# Nanobody edits against a BrnT family toxin: a design review

The target was a BrnT family toxin from Verrucomicrobiota, and the binder was a nanobody.

Target sequence: MEFDWINSPAGLGDLTPREVEETFEDPFSIRLLPELDDSSDARYFILGRAVSGKLLFTVFWTDGKRYRIIQSRVMTEAEAGFYERKNAELNN

Starting nanobody sequence: QVQLVETGGGLVQPGGSLRLSCTASGFTFSIFFMTWYRQAPGKQRELVAVISSDGNITNYTDSVRGRFTISRDNTKNMVYLQMNSLKPEDTAVYYCNVFGRESWGQGTQVTVSS

The two are predicted to dock like this:
Amino acid sequence: MEFDWINSPAGLGDLTPREVEETFEDPFSIRLLPELDDSSDARYFILGRAVSGKLLFTVFWTDGKRYRIIQSRVMTEAEAGFYERKNAELNN
Amino acid sequence: QVQLVETGGGLVQPGGSLRLSCTASGFTFSIFFMTWYRQAPGKQRELVAVISSDGNITNYTDSVRGRFTISRDNTKNMVYLQMNSLKPEDTAVYYCNVFGRESWGQGTQVTVSS
């Protein structure tokens, strides 16, 4: 898994690139497809937990090998609730 | 456009086996966790199995553990469900999906009947 930060937007706010990369290593991460977008742009979403415990929502592009981060932020309460509920399904 | 097409269902006797296939297209398949769900008549859709993006982590609902095996082939964009020791309670429409996605295809019917 290789991240291309040279071409990624600078707008991570207080988040570090490492924190964002950590969420891709989260075994409970949820990677989502855009529901209304069937364009050739392979833009996807990930809900994941960094090592610090931060819950992040990230928009990224990928070809399967290389990842470009477009945007990342802390999850909303609704997103965190969804993350927890879907992972509870896995443990049932 | 995202497409997931389930095949391999059919009529089988108790104790028999079936292998379901799911063909994926329109997205970068290899990065997604994939699932099989099933829905029996009059029941809610339930999670059956899940597989991680690289295929190394799997989990199953208790009623199928030890009898069903989920697998994937990222070079062919395929997900499989090997179903052994089938029971009448396994009768359902089986759906493959991306983990976390709420849009469903037509599924494939599995009927286990003596």

Every structure and every outcome described here was computed by a model; none was measured in an experiment.

## 1. I to Y at position 31, with R to K at position 101

This mutant was predicted to be strongly harmful, so the parent sequence stayed as it was. In the parent, I31 in CDR1 nestled against target Y44 and F60, while its backbone hydrogen-bonded to target R31. R101 in CDR3 made only slight contact with target L33. With both edits in place, the model could not settle on a reliable position for either residue. Tyrosine is bulkier and more polar than isoleucine and may have suited that greasy spot poorly, though the pair was not separated.

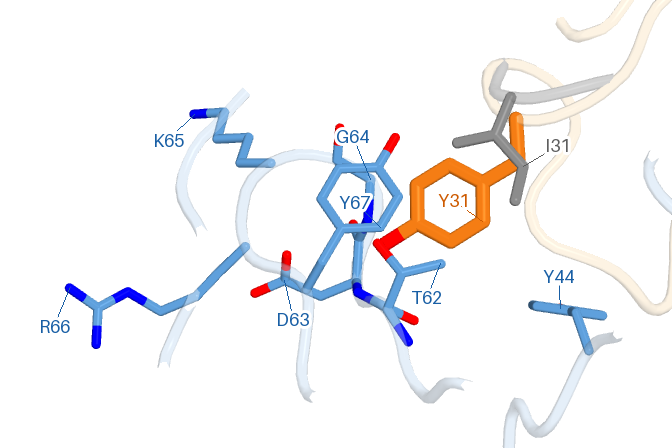
This close-up shows Y31 (orange) laid onto the parent pose over the old I31 (gray), with target residues including Y44, T62 and Y67 in blue. Only one of the repeated predictions is pictured each time, with dashes for its possible hydrogen bonds; the description keeps to bonds found in a majority of the models.

## 2. S to N at position 53

The edit, in CDR2, was predicted to be helpful and was carried forward. S53 had no lasting contact with the target, and N53 gained only a light touch on target R31. More changed around it: binder F33 now packed against target R31, Y37 hydrogen-bonded to target K86, and I57 rested on target P27. Asparagine is larger than serine and still polar, which may have helped it reach the charged arginine.

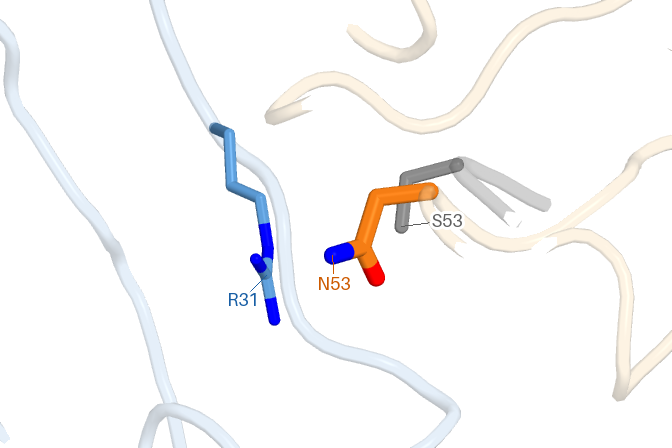
This close-up shows S to N at position 53 beside target R31.

## 3. F to Y at position 99, with E to T at position 102

Together these CDR3 edits were predicted to be harmful, and the parent sequence was kept. Y99 held the contacts F99 had made with target I30 and K86, added target L90, and hydrogen-bonded to the backbone of K86. E102 had formed a salt bridge with target K86; T102 merely brushed target E35. Binder F33 also lost its packing on target R31. Losing a negative charge near a lysine may have been the cost, but the pair leaves this unproven.

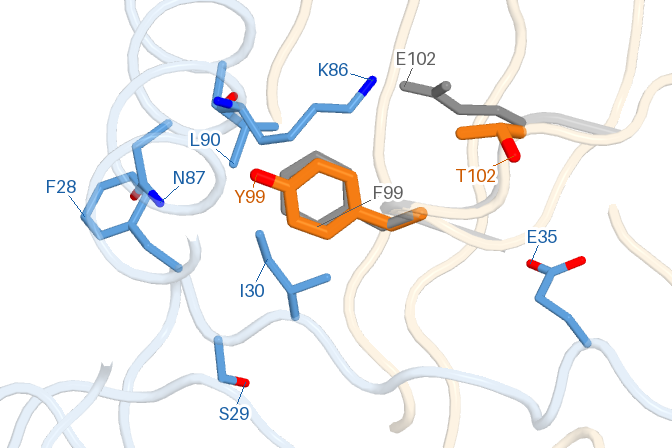
This close-up shows F to Y at position 99 and E to T at position 102, near target I30, E35, K86 and L90.

## 4. F to G at position 99, with E to P at position 102

The model predicted this mutant to be strongly harmful, and it was dropped. F99 had packed on target I30 and K86, and E102 had paired its charge with K86. Neither replacement could be placed with any certainty. Glycine has no side chain to fill the space left by an aromatic ring, a likely part of the problem, although the edit at 102 came with it.

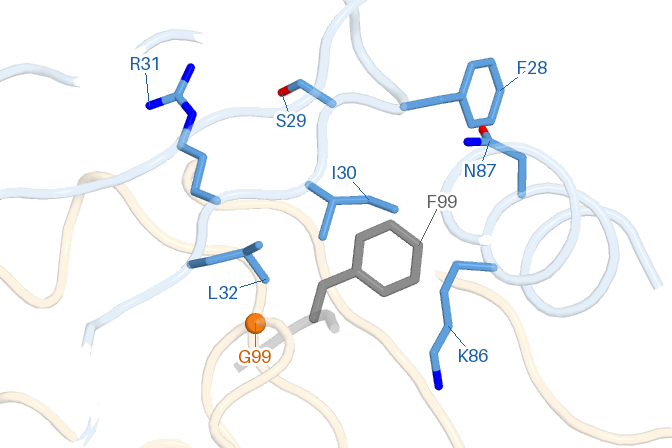
This close-up shows F to G at position 99, with target I30, K86 and their neighbors.

## 5. T to S at position 28, with E to D at position 102

This pair was predicted to be helpful and became part of the parent sequence. In CDR1, S28 kept the hydrogen bond to target Y44 that T28 had made. In CDR3, D102 lost the salt bridge with target K86 and found no lasting replacement, and the backbone bond from I31 to target R31 also disappeared. The listed contacts therefore do not explain the gain. Aspartate did at least preserve the negative charge at 102.

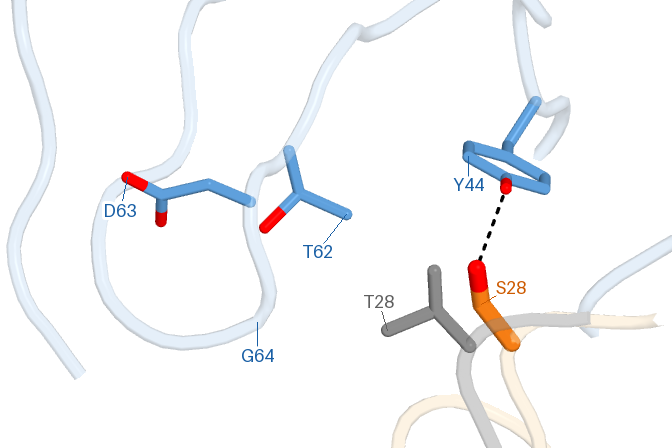
This close-up shows T to S at position 28, near target Y44, T62, D63 and G64.

## 6. F to N at position 33

This CDR1 edit was predicted to be harmless, with no clear change either way, and the parent sequence stayed in place. F33 had packed on target P27 and R31. N33 instead hydrogen-bonded to S29 and to the backbones of P27 and S29 on the target. The I31 backbone bond to target R31 returned, and binder V50 and N59 both packed on target F28. New polar contacts may have offset the lost aromatic packing.

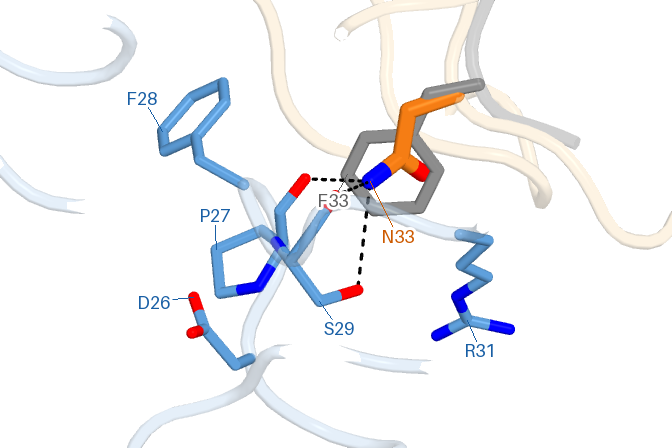
This close-up shows F to N at position 33, among target residues D26, P27, F28, S29 and R31.

## 7. I to G at position 57, with R to F at position 101

Here the prediction was strongly harmful, and neither edit was kept. I57 in CDR2 had rested on target P27, and R101 in CDR3 had lightly touched target L33. The model could place neither G57 nor F101 reliably. Glycine removes the greasy side chain that met the proline, which may have mattered, but the effect of F101 cannot be told apart from it.

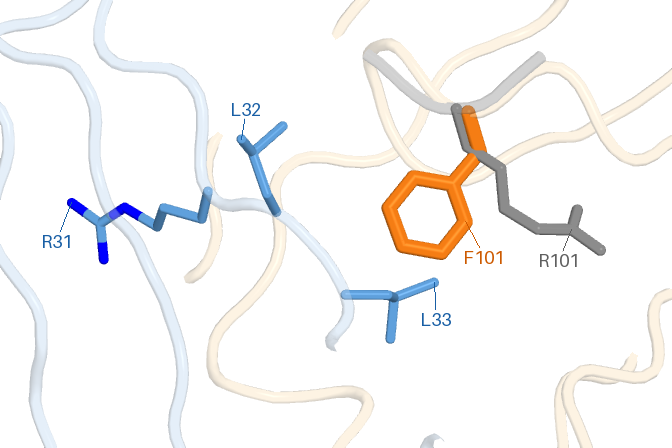
This close-up shows R to F at position 101 laid onto the parent pose, near target R31, L32 and L33.

## 8. F to R at position 32, with N to T at position 53

The mutant was predicted to be strongly harmful and went no further. F32 in CDR1 had packed on four target residues, R31, L32, L33 and Y44, while N53 in CDR2 had only grazed target R31 and Y67. Neither new residue received a dependable position. Arginine would bring a positive charge to a largely greasy site that already includes target R31, a plausible reason for the loss.

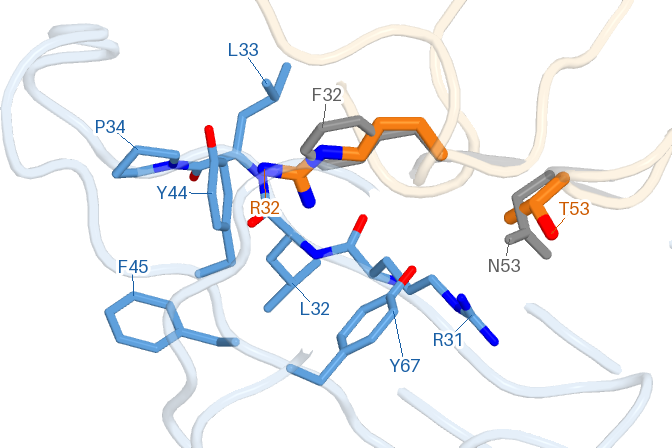
This close-up shows F to R at position 32 and N to T at position 53 laid onto the parent pose, near target R31, L33 and Y44.

## 9. F to Y at position 32, with N to T at position 53

This mutant, too, was predicted to be strongly harmful, leaving the parent sequence unchanged. The starting contacts were the same: F32 against target R31, L32, L33 and Y44, and N53 lightly against R31 and Y67. Again the model could not place the replacements. Tyrosine keeps the aromatic ring but adds a polar hydroxyl, which may have fitted badly among the leucines; T53 could also have contributed.

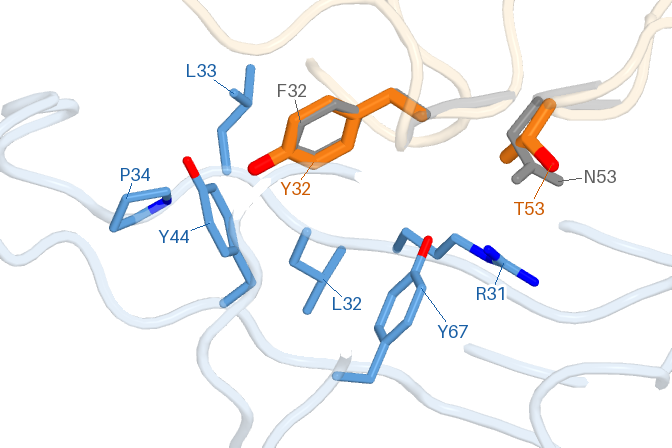
This close-up shows F to Y at position 32 and N to T at position 53 laid onto the parent pose, near target L32, L33, Y44 and Y67.

## 10. N to D at position 53

On its own, this CDR2 edit was predicted to be harmless, and the parent sequence was retained. N53 had made slight contact with target R31 and Y67, whereas D53 formed a salt bridge with R31. Opposite charges explain the new contact, but it brought no predicted gain, perhaps because asparagine already suited the spot well enough.

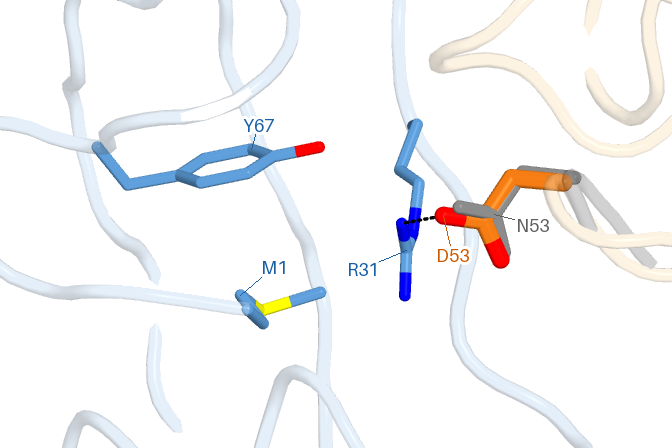
This close-up shows N to D at position 53, near target M1, R31 and Y67.

## 11. S to T at position 28, with N to P at position 53

The pair was predicted to be harmful and was not adopted. T28 kept the hydrogen bond to target Y44, added one from its backbone, and packed on Y44 and T62. P53 had no steady contact. Binder I31 and N59 gained bonds to target R31 and the backbone of L90, but F33 lost its packing on R31 and I57 its packing on P27. Proline cannot offer asparagine's polar side chain, one possible cause.

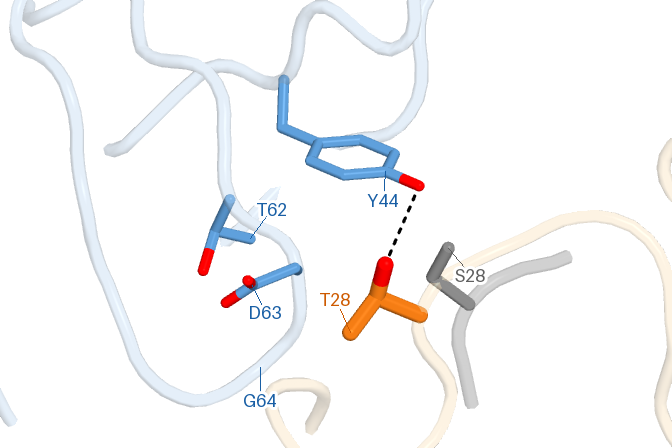
This close-up shows S to T at position 28, near target Y44, T62, D63 and G64.

## 12. I to Q at position 31

This single CDR1 edit was predicted to be strongly harmful, and I31 was retained. Isoleucine had packed on target Y44, F60 and T62. Glutamine kept only T62 and added a hydrogen bond to target Y67, while S28 lost its bond to Y44 and F33 its packing on R31. A polar side chain probably could not repay the loss of greasy contact with the two aromatic residues.

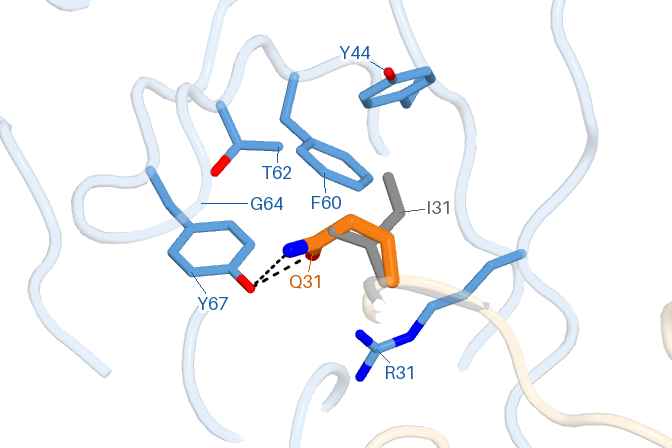
This close-up shows I to Q at position 31, near target Y44, F60, T62 and Y67.

## 13. S to L at position 28, with F to Y at position 99

These edits were predicted to be helpful and were both carried forward. L28 gave up the hydrogen bond to target Y44 for light touches on Y44, T62, D63 and G64. Y99 packed on target S29, I30 and K86 and hydrogen-bonded to the K86 backbone. The I31 backbone bond to target R31 returned and Y37 packed on target E89, though V98 lost L33. Tyrosine's mix of ring and hydroxyl may have helped, but L28 could share the credit.

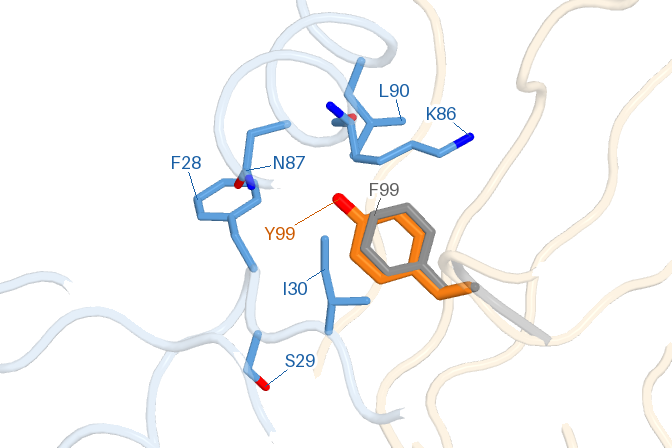
This close-up shows F to Y at position 99, near target S29, I30, K86 and L90.

## 14. I to L at position 31, with Y to G at position 99

This mutant was predicted to be strongly harmful and was set aside. I31 had packed on target Y44, F60 and T62, with a backbone bond to R31; Y99 had packed on S29, I30 and K86 and bonded to the K86 backbone. Neither replacement could be positioned reliably. Glycine's missing aromatic side chain is a likely factor, but L31 was not tested alone.

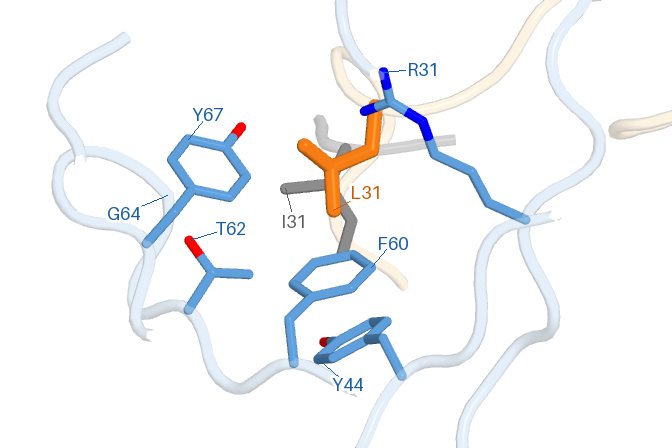
This close-up shows I to L at position 31, near target R31, Y44, F60 and T62.

## 15. L to N at position 28, with G to S at position 100

The prediction was strongly harmful, so L28 and G100 remained. N28 kept light contact with target Y44, T62 and G64, losing only D63. In CDR3, S100 packed on target F82, where G100 had lightly touched I30, L32, F82 and K86. V98 regained target L33, and Y37 stopped packing on E89. These modest shifts do not explain so large a drop.

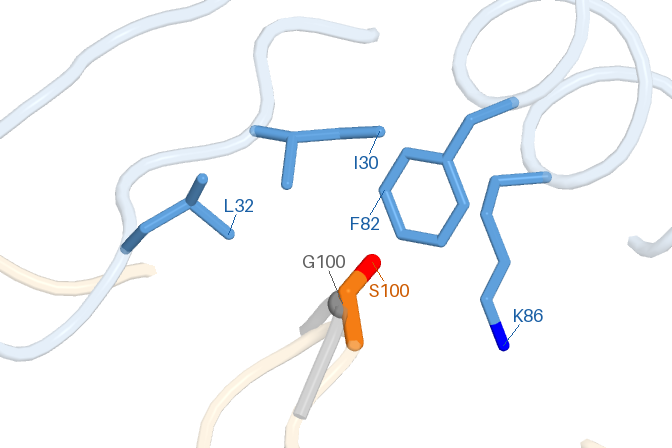
This close-up shows G to S at position 100, near target I30, L32, F82 and K86.

## 16. I to L at position 31, with Y to F at position 99

Together, these edits were predicted to be harmful, and the parent sequence stood. L31 kept the backbone bond to target R31 and the packing on Y44 and F60, exchanging T62 for Y67. F99 still packed on target I30 and K86 but lost S29 and the hydrogen bond to the K86 backbone. Phenylalanine lacks tyrosine's hydroxyl, which accounts for the missing bond and perhaps some of the harm.

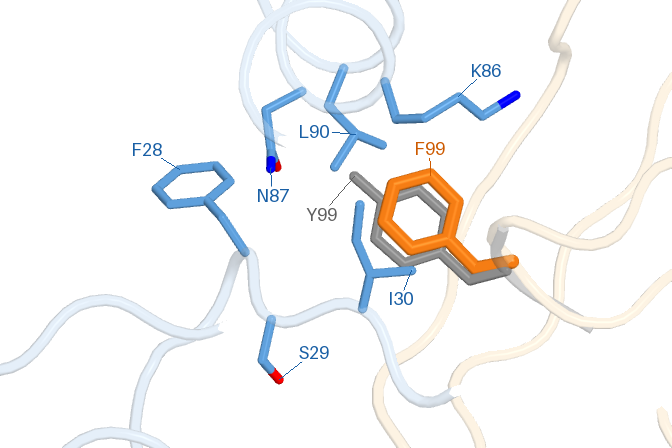
This close-up shows Y to F at position 99, near target S29, I30, K86 and L90.

## 17. F to V at position 32, with N to D at position 59

The mutant was predicted to be strongly harmful and was rejected. F32 had packed on target R31, L32, L33 and Y44; V32 only skimmed R31. In CDR2, N59 had lightly touched target F28 and L90, and D59 packed on L90. Valine is smaller and not aromatic, so it probably left much of the site unfilled, though D59 may also have played a part.

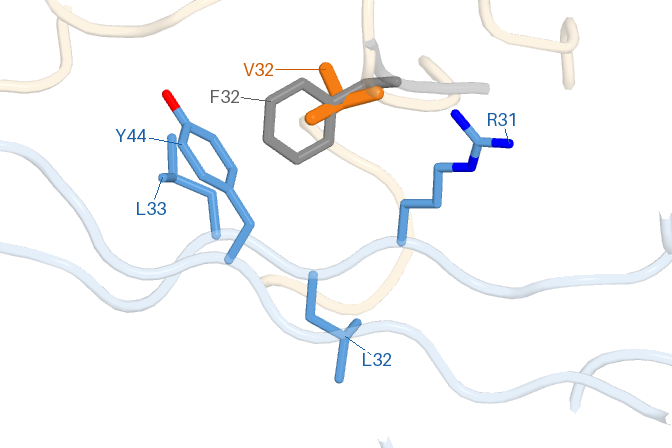
This close-up shows F to V at position 32, near target R31, L32, L33 and Y44.

## The resulting design

The best design was the parent sequence after mutant 13, with L28, N53, Y99 and D102 in place of the starting residues. It was predicted to be far better than the start.

Final nanobody sequence: QVQLVETGGGLVQPGGSLRLSCTASGFLFSIFFMTWYRQAPGKQRELVAVISNDGNITNYTDSVRGRFTISRDNTKNMVYLQMNSLKPEDTAVYYCNVYGRDSWGQGTQVTVSS

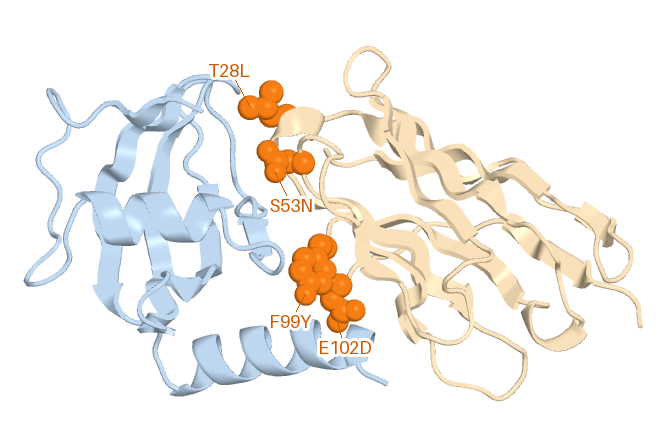
The whole final complex is shown with the target in pale blue, the binder in pale orange, and the side chains that differ from the start as orange spheres.

## What this target wants from a binder

The predictions favor a greasy CDR1 core. Position 31 should stay isoleucine, facing target Y44, F60 and T62: glutamine alone was strongly harmful, while tyrosine and leucine failed only in pairs. Position 32 should stay phenylalanine against target R31, L32, L33 and Y44; arginine, tyrosine and valine all fell in strongly harmful pairs. Position 33 is more tolerant, accepting phenylalanine or asparagine.

In CDR3, position 99 favors an aromatic side chain, with tyrosine best supported for reaching target I30 and K86. Glycine there was strongly harmful in both pairs. At 102, a negative charge looks prudent, though its salt bridge is not essential.

In CDR2, asparagine at 53 suits target R31, and aspartate is a harmless alternative; threonine and proline appeared only in losing pairs. I57 on target P27 is worth keeping, with the caution that its glycine edit was never isolated. Leucine at 28 belonged to a helpful pair, but its own share is unknown, as are the separate effects of edits at 59, 100 and 101. Y37, L47 and V50, which meet target E89 and L90, were never varied, so keeping them is the cautious choice.